# Shaping an antibody Fv against a Streptomyces carrier domain

The target is a carrier domain-containing protein from an unclassified Streptomyces.

Target sequence: MSVSKQAFTDERAPYDEFMKELWAEVLGVEIDYDRGFLDNGGDSFRAVQIVNRVFEETGKEIDYLDVLEAQSPGALSRLLASAPSGR

Starting Fv: VH: QVQLKESGPGLVAPSQSLSITCTVSGFSLSSNAVHWVRQPPGKGLEWLGIILDDGLTFYDSALMSRLSISKDNSKSQVFLKMNSLQSTDTAMYYCASLDGFGKYGDDYWGQGTLVTVSA VL: DVLMTQTPLSLPVSLGDQASISCRSSQILSLRNGNIFLEWYLQKPGQSPKLLIYKASNRASGVPDRFSGSGSGTDFTLKISGVEAEDLGVYYCFQSFRPPATFGGGTQLEIK

Co-folded model of the target and the binder:
């Protein structure tokens, strides 16, 4: 019975819609939300764009390799939610 | 059928600027990236930079202060500009579609244009 | 930036021999999921370069079975079984996985 104050504030996916829209914008195509960044036509250069836009919009830093390894926009959204603030 | 063709000045004096035009056909610059690569005579390939479909550019770190890549999607043209030329900039200059990224296992290169930097 | 080091610089062979070319990168060129992002190009005399191998081991369209690529991490090898006269030229490894993109220094395949 050690229930912490795990508020439901972080259990949702607060970046899901942001990430879906960002992938569509950067890749310029209709996104299959069940497929990874590479499978949706991504590359390292586009992954750098994602990283830069994420920093601009959220202040958080993620590695472009994490973008390349993301298996869905949702997976990257979850990684972003758990990422430390860059400030 | 994808084709790329470089058009450059041939001979350029030192300290001047180089401008090369890559004219493409068979694919859209609004959907595809174009790379620039050069090769000094008797030497290896050197990657210069890339322009992406949305116009974002990346350059070789050592040359980036002197390079500019731009394009005109409606004319199907990509432009390379290099300032402050030296004799070591003498090379065959290529534009290429290297956008395999593992999708197709295909690449397309222009035939290259020789640029000689000499007084 | 990723430094790509090829050995040997020059590789003289007899027709029908096996040739082996090494490429080492200063940084890892693979994802944790096992995807590998290393390409090999061949430039025949007087021609533009042409893709030979992508993703370290996949042959590009029209590339004969005698060409095979292998390796992972930072160490990559191109092998040619039964070298033919048309294989003469300079071989380059290439990466665009870690911007900026970089070529190896080249290996010249020479027929004895």
């Amino acid at each position: 019975m050690s229930v912490s104050k795990q508020a439901f504030t972080d259990e949702r996916a607060p970046y899901d819609e942001f990430m879906k829209e960002l992938w569509a914008e950067v890749l310029g195509v209709e996104i299959d939300y069940d497929r990874g960044f590479l499978d949706n036509g991504g590359d390292s250069f586009r992954a750098v764009q994602i990283v830069n836009r994420v920093f601009e919009e959220t202040g958080k830093e993620i590695d472009y390799l994490d973008v390349l390894e993301a298996q869905s926009p949702g997976a990257l959204s979850r990684l972003l939610a758990s990422a430390p603030s860059g400030r | 059928q994808v084709q790329l063709k470089e058009s450059g000045p041939g001979l350029v004096a030192p300290s001047q600027s180089l401008s090369i035009t890559c004219t493409v056909s068979g694919f859209s610059l609004s959907s595809n990236a174009v790379h620039w690569v050069r090769q000094p005579p008797g030497k290896g390939l050197e990657w210069l930079g890339i322009i992406l479909d949305d116009g974002l550019t990346f350059y070789d770190s050592a040359l980036m202060s002197r390079l500019s890549i731009s394009k005109d999607n409606s004319k199907s043209q990509v432009f390379l500009k290099m300032n402050s030329l030296q004799s070591t900039d003498t090379a065959m200059y290529y534009c290429a579609s290297l956008d395999g990224f593992g999708k197709y296992g295909d690449d397309y290169w222009g035939q290259g244009t020789l640029v000689t930097v000499s007084a | 930036d990723v430094l790509m080091t090829q050995t040997p610089l020059s590789l003289p062979v007899s027709l029908g021999d096996q040739a082996s070319i090494s490429c080492r990168s200063s940084q890892i060129l693979s994802l944790r999921n096992g995807n590998i992002f290393l390409e090999w190009y061949l430039q025949k005399p007087g021609q533009s370069p042409k893709l030979l191998i992508y993703k370290a081991s996949n042959r590009a369209s029209g590339v004969p079975d005698r060409f095979s690529g292998s390796g992972s991490g930072t160490d990559f090898t191109l092998k040619i079984s039964g070298v033919e006269a048309e294989d003469l030229g300079v071989y380059y490894c290439f990466q665009s996985f870690r911007p900026p993109a970089t070529f190896g220094g080249g290996t010249q395949l020479e027929i004895k």

All structures and rankings here come from computation, and none reflects a measured affinity.

## The light-chain loops and their heavy-chain neighbors

The first candidate is L:Asn35Gly + L:Phe97Asp (H: and L: mark the antibody chains, target residues have no prefix, and each chain is numbered sequentially). In CDR-L1, L:Asn35 grazes Leu38. In CDR-L3, L:Phe97 rests against Leu65 and Leu68 and makes a backbone hydrogen bond to Ser44. The pair ranks far worse, so the starting Fv remains the parent sequence, the design on which new swaps are made. No reliable pose emerges. Placing a charge against leucines is plausibly costly, though glycine may also loosen CDR-L1.

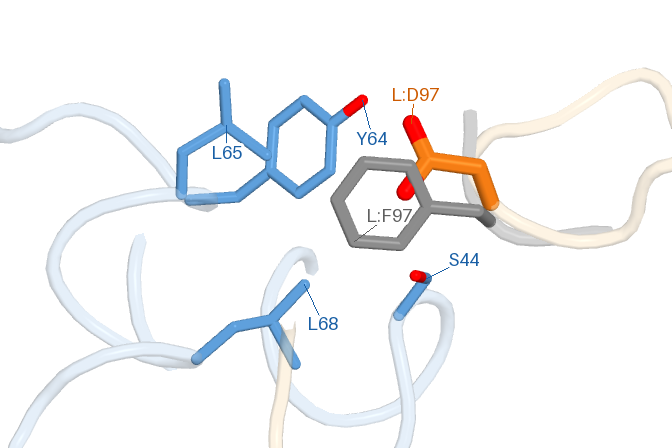
L:Phe97Asp is laid onto the earlier pose, with the old side chain gray, the new one orange, and target Ser44, Tyr64, Leu65 and Leu68 blue. Dashes in these pictures mark polar contacts in a single prediction; the text goes by what most predictions agree on, which may be fewer bonds.

L:Arg98Lys alters a CDR-L3 residue that brushes Ser44, Tyr64 and Leu65. The ranking hardly moves, and the swap is dropped. Lysine only skims Tyr64, consistent with a peripheral role.

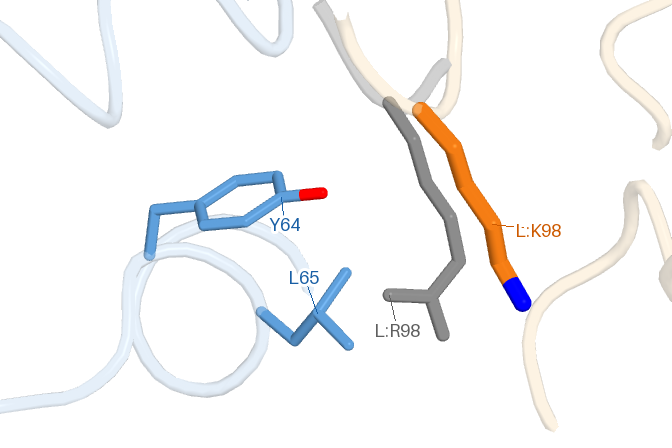
L:Arg98Lys appears beside target Tyr64 and Leu65.

H:Phe101Gly removes a CDR-H3 ring that lies against Asp43. The modelled interaction is essentially unchanged, and the parent sequence stays. Glycine makes no lasting contact, so the ring appears to contribute little here.

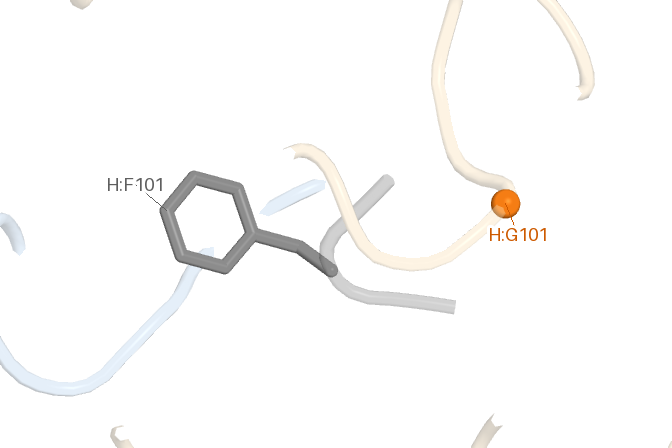
H:Phe101Gly is shown with the old binder laid onto the new pose and no target residue close enough to draw.

H:Phe58Leu + L:Phe97Tyr changes a CDR-H2 ring touching Phe45 and Val48, along with the ring on Leu65 and Leu68. This candidate ranks about level and is set aside. Both replacements keep those packing partners, while the backbone bond to Ser44 passes to L:Ser96. Preserved hydrophobic contact probably explains the tolerance.

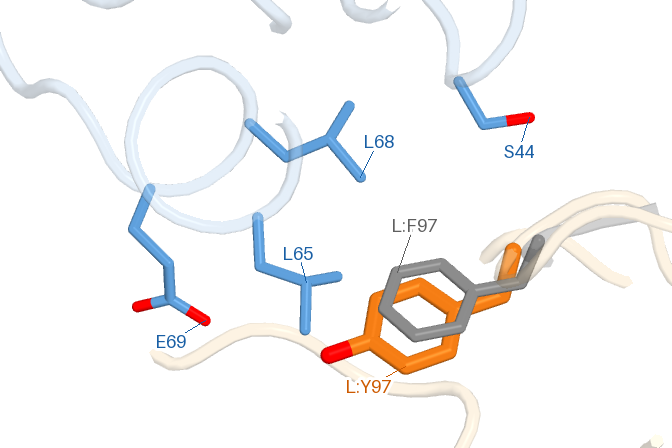
L:Phe97Tyr is drawn with target Ser44, Leu65, Leu68 and Glu69.

L:Arg32Ser + L:Phe97Leu replaces the same light-chain ring and a CDR-L1 arginine that forms salt bridges with Asp66 and Glu69. Little changes in rank, and neither swap is kept. L:Ser32 still hydrogen-bonds to Glu69, L:Leu97 makes only glancing contacts, and L:Ser96 again bonds to Ser44. Neither the salt bridges nor the ring seems indispensable.

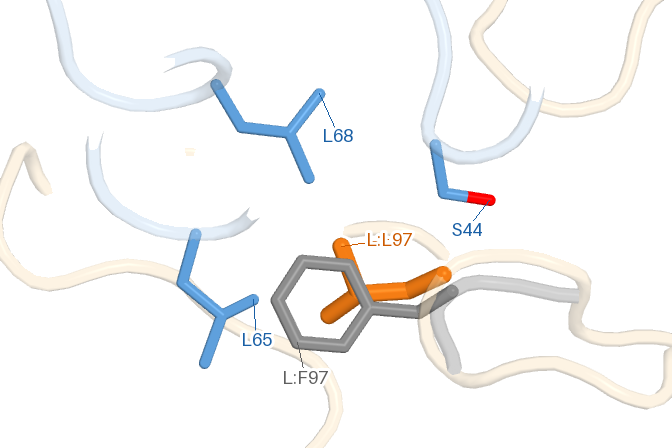
L:Phe97Leu appears with target Ser44, Leu65 and Leu68.

L:Leu31Lys changes the CDR-L1 residue nestled against Leu68 and Glu69. The modelled interaction gets much weaker, and leucine stays. The complex has no dependable pose. Despite the nearby glutamate, this site may be too enclosed for a charged group.

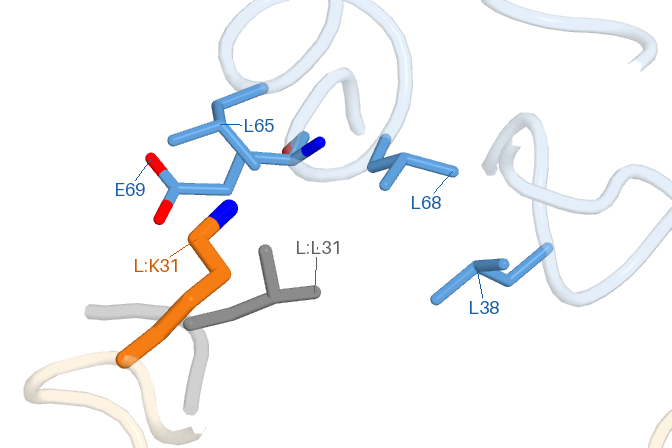
L:Leu31Lys is laid onto the earlier pose near target Leu38, Leu65, Leu68 and Glu69.

## CDR-H2, CDR-H3 and the CDR-L1 edge

H:Leu52Gln + H:Asp53Arg acts on CDR-H2, where the leucine contacts Phe45 and Arg46 and the aspartate forms a salt bridge with Arg46. The candidate ranks better and becomes the parent sequence. H:Gln52 retains only Arg46, while H:Arg53 reaches Gly28 and brings its positive charge near Arg46. The new loop contact may help, but the contacts do not readily explain a gain that trades attraction for repulsion.

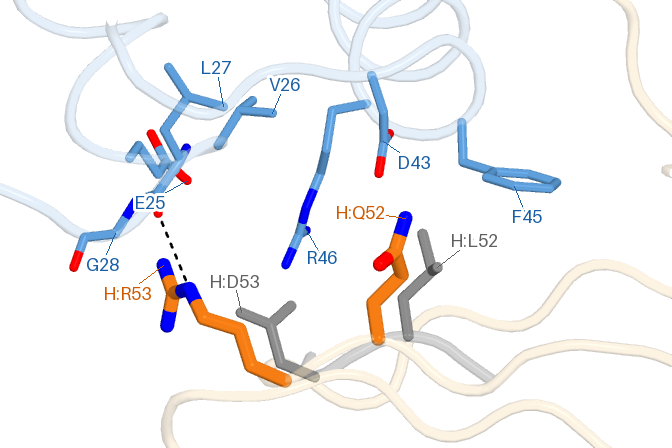
H:Leu52Gln + H:Asp53Arg is shown with target Glu25 through Gly28, Asp43, Phe45 and Arg46.

L:Leu31Val shortens the side chain lying on Leu68 and Glu69. It ranks far worse and is discarded. As with lysine, no trustworthy pose results. Hydrophobicity alone seems insufficient, and leucine's reach and shape probably matter.

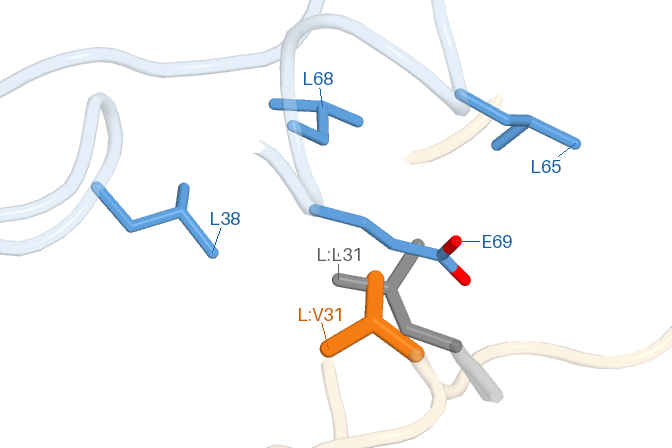
L:Leu31Val is drawn among target Leu38, Leu65, Leu68 and Glu69.

H:Lys103Arg modifies a CDR-H3 residue that leans on Gly41. The modelled interaction gets stronger, and the swap is carried forward. Arginine keeps that contact and adds hydrogen bonds to the backbone of Leu38 and Gly42. Since the charge is unchanged, the likely advantage is its broad guanidinium group, which can span neighboring carbonyls.

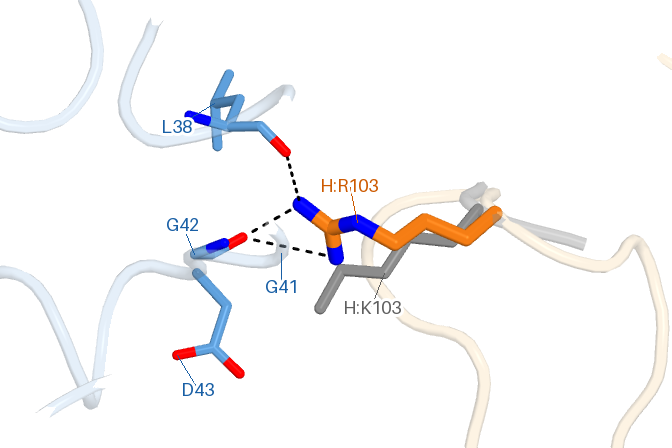
H:Lys103Arg appears with target Leu38, Gly41, Gly42 and Asp43.

H:Ile50Val + L:Arg32Tyr trims a CDR-H2 contact with Phe45 and replaces the arginine paired with Asp66 and Glu69. The result ranks worse, leaving the parent sequence in place. Valine still touches Phe45, and tyrosine keeps the packing and backbone bond to Glu69 without the salt bridges. Serine lost those bridges at no apparent cost, so tyrosine's bulk or valine's smaller surface is the likelier cause.

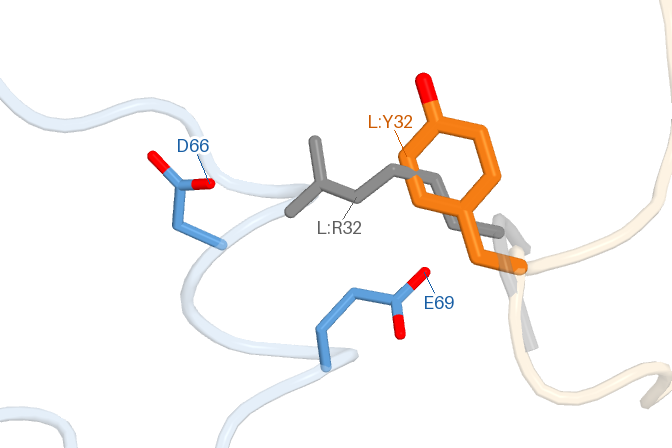
L:Arg32Tyr is shown beside target Asp66 and Glu69.

H:Phe58Leu + H:Arg103Lys changes the ring on Phe45 and Val48 and the arginine bonded to Leu38 and Gly42. The modelled interaction becomes much weaker, and both swaps are dropped. Lysine has no stable contact, and H:Leu58 touches only Phe45. Given the earlier results at both positions, losing arginine is the main suspect, although the lost Val48 contact may add to the cost.

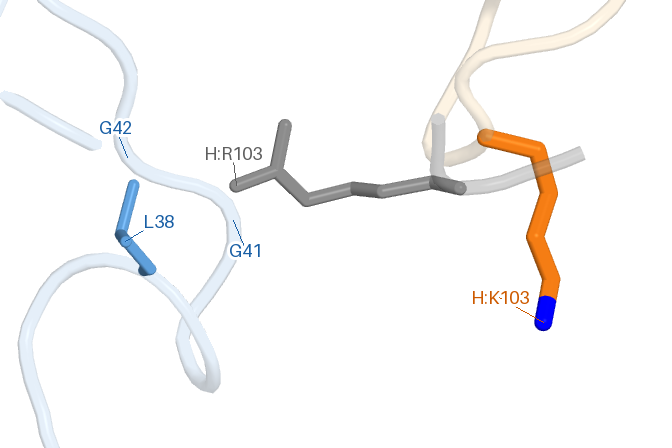
H:Arg103Lys is drawn with target Leu38, Gly41 and Gly42.

## The surface around target Ser44 and Phe45

H:Phe58Met + L:Phe97Asn replaces the heavy-chain ring on Phe45 and Val48 and the light-chain ring on Leu65 and Leu68. This pair ranks far worse and is not retained. Methionine keeps its partners, but asparagine merely grazes the target, and H:Arg103 loses its bond to Leu38. Leucine at L:97 was tolerated with similarly sparse contacts, which suggests that polarity is the problem.

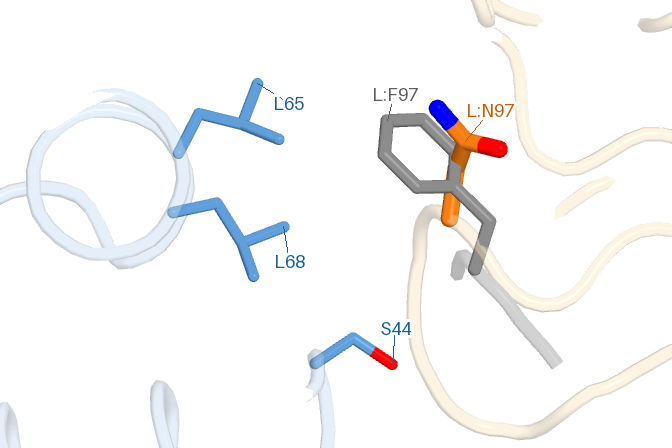
L:Phe97Asn appears near target Ser44, Leu65 and Leu68.

H:Gln52Leu restores the original residue where glutamine touches only Arg46. The candidate ranks better and takes over as the parent sequence. Leucine regains Phe45, and L:Phe97 adds a backbone bond to Tyr64, although the links from H:Arg53 to Leu27 and from H:Asp54 to Arg46 disappear. Nonpolar cover for Phe45 probably helps. By inference, the earlier paired gain came from H:Asp53Arg.

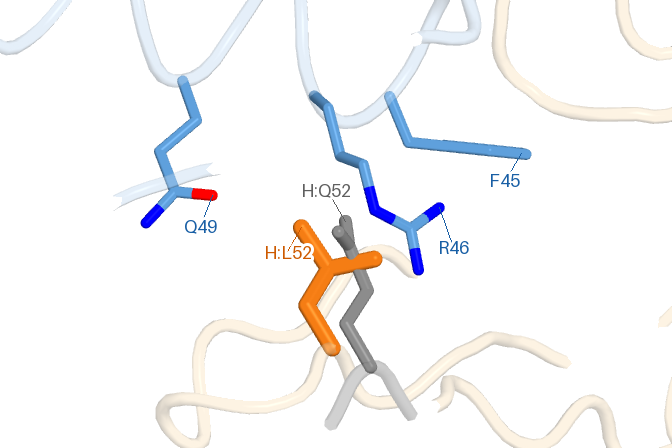
H:Gln52Leu is shown with target Phe45, Arg46 and Gln49.

L:Ser96Met + L:Phe97His changes adjacent CDR-L3 residues, the first touching Phe45 and the second Leu65 and Leu68. A much weaker modelled interaction follows, so the parent sequence stands. Methionine still meets Phe45, and histidine keeps the backbone bonds to Ser44 and Tyr64 but leaves the leucines. This again suggests that polarity suits L:97 poorly, though methionine's bulk and shifted CDR-H2 contacts may contribute.

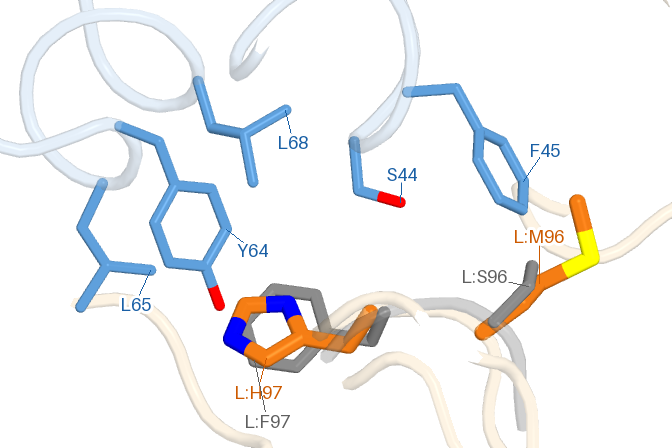
L:Ser96Met + L:Phe97His is drawn with target Ser44, Phe45, Tyr64, Leu65 and Leu68.

H:Leu52Ile + H:Phe101Trp alters the leucine on Phe45 and Arg46 and a ring that now contacts Leu38, Asp43, Ser44 and Leu68. The ranking holds steady, and neither swap is adopted. Tryptophan keeps the same partners, while isoleucine touches the target only lightly. The effects may be small, or they may cancel.

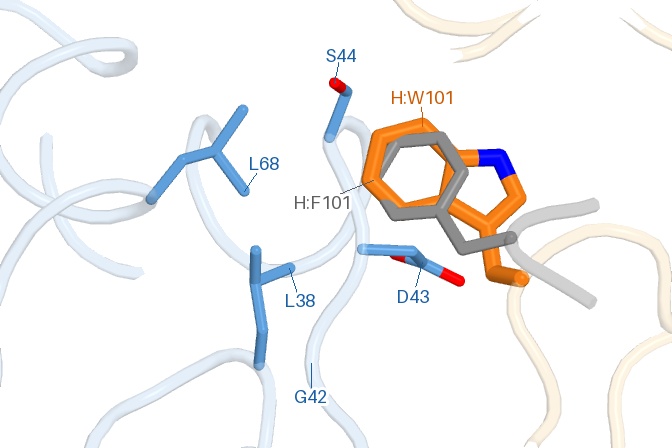
H:Phe101Trp appears among target Leu38, Gly42, Asp43, Ser44 and Leu68.

H:Asp99Ala removes a CDR-H3 charge that has no persistent target contact. It ranks about the same, so aspartate remains. Alanine also stays clear of the target, which probably explains the indifference, and a new contact between L:Leu31 and Leu65 brings no evident benefit.

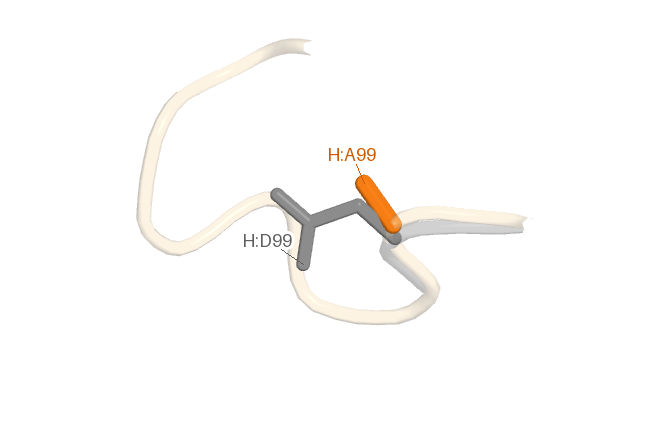
H:Asp99Ala is shown with no target residue near enough to draw.

## CDR-H2 along target Gln49

H:Leu56Phe + H:Phe58Leu exchanges the side chains of a leucine on Gln49 and a phenylalanine on Phe45 and Val48. The modelled interaction gets stronger, and both swaps enter the parent sequence. H:Phe56 spans Val48, Gln49 and Asn52, while H:Leu58 keeps Phe45 and Val48. Elsewhere, H:Asp99 gains a salt bridge to Arg46, and H:Phe101 leaves Leu38 and Asp43. Wider coverage of the helix is a plausible cause, but neither swap is tested alone.

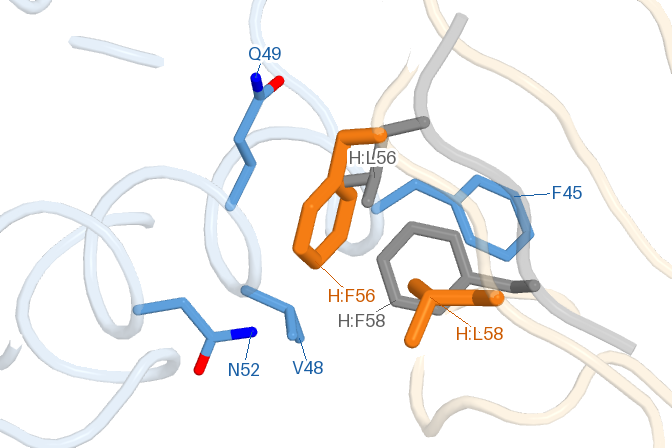
H:Leu56Phe + H:Phe58Leu is drawn with target Phe45, Val48, Gln49 and Asn52.

H:Asp54Ser + L:Arg98Lys replaces an aspartate that bonds to Gln49 near the like-charged Glu25, and an arginine that skims Tyr64 and Leu65. The candidate ranks level with the parent sequence and is not kept. Serine preserves the hydrogen bond and lysine settles against Tyr64, but L:Phe97 loses its Ser44 bond and Leu68 contact. Those losses may offset any relief of repulsion.

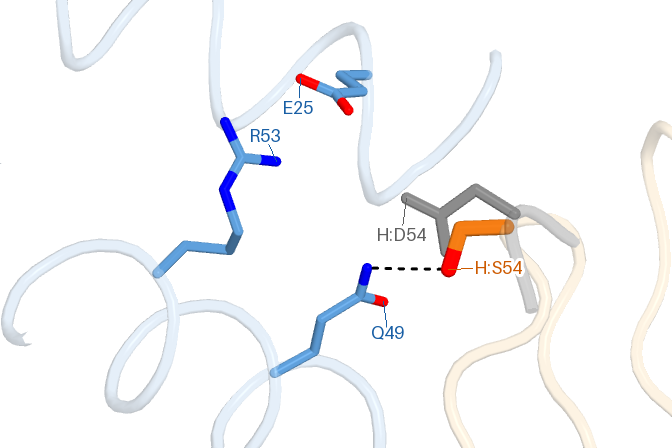
H:Asp54Ser appears with target Glu25, Gln49 and Arg53.

## The whole interface

The best design carries H:Asp53Arg + H:Leu56Phe + H:Phe58Leu + H:Lys103Arg. It ranks far better than the starting Fv, and its interface is predicted with confidence.

Final Fv: VH: QVQLKESGPGLVAPSQSLSITCTVSGFSLSSNAVHWVRQPPGKGLEWLGIILRDGFTLYDSALMSRLSISKDNSKSQVFLKMNSLQSTDTAMYYCASLDGFGRYGDDYWGQGTLVTVSA VL: DVLMTQTPLSLPVSLGDQASISCRSSQILSLRNGNIFLEWYLQKPGQSPKLLIYKASNRASGVPDRFSGSGSGTDFTLKISGVEAEDLGVYYCFQSFRPPATFGGGTQLEIK

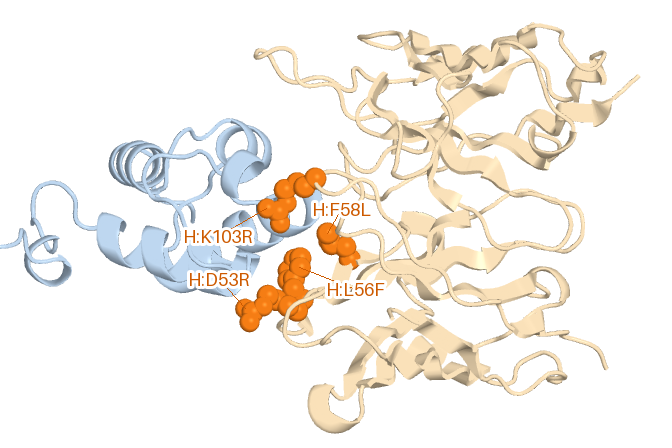
The final complex shows the target in pale blue and the binder in pale orange, with side chains that differ from the start as orange spheres.

The predictions favor a largely nonpolar enclosure for target Phe45, formed by H:His35, H:Trp47, H:Ile50, H:Leu52, H:Leu58, L:Ser96 and L:Pro99. Leucine is preferred to glutamine at H:52, and H:Phe56 paired with H:Leu58 extends the packing along the helix to Asn52.

At the patch around Leu65 and Leu68, they favor leucine at L:31 and a sizeable hydrophobic residue at L:97, where tyrosine and leucine are tolerated in place of phenylalanine. They also favor arginine at H:103 and probably at H:53, apparently to reach the target backbone, although H:Arg103 shows no steady contact in the final model. The swaps tried at L:98, H:99 and H:101 make little difference.

The predictions argue against lysine or valine at L:31, and against the pairing H:Ile50Val + L:Arg32Tyr. Aspartate, asparagine and histidine at L:97 are also best avoided: each is tested only alongside another swap, but every such candidate has a much weaker modelled interaction.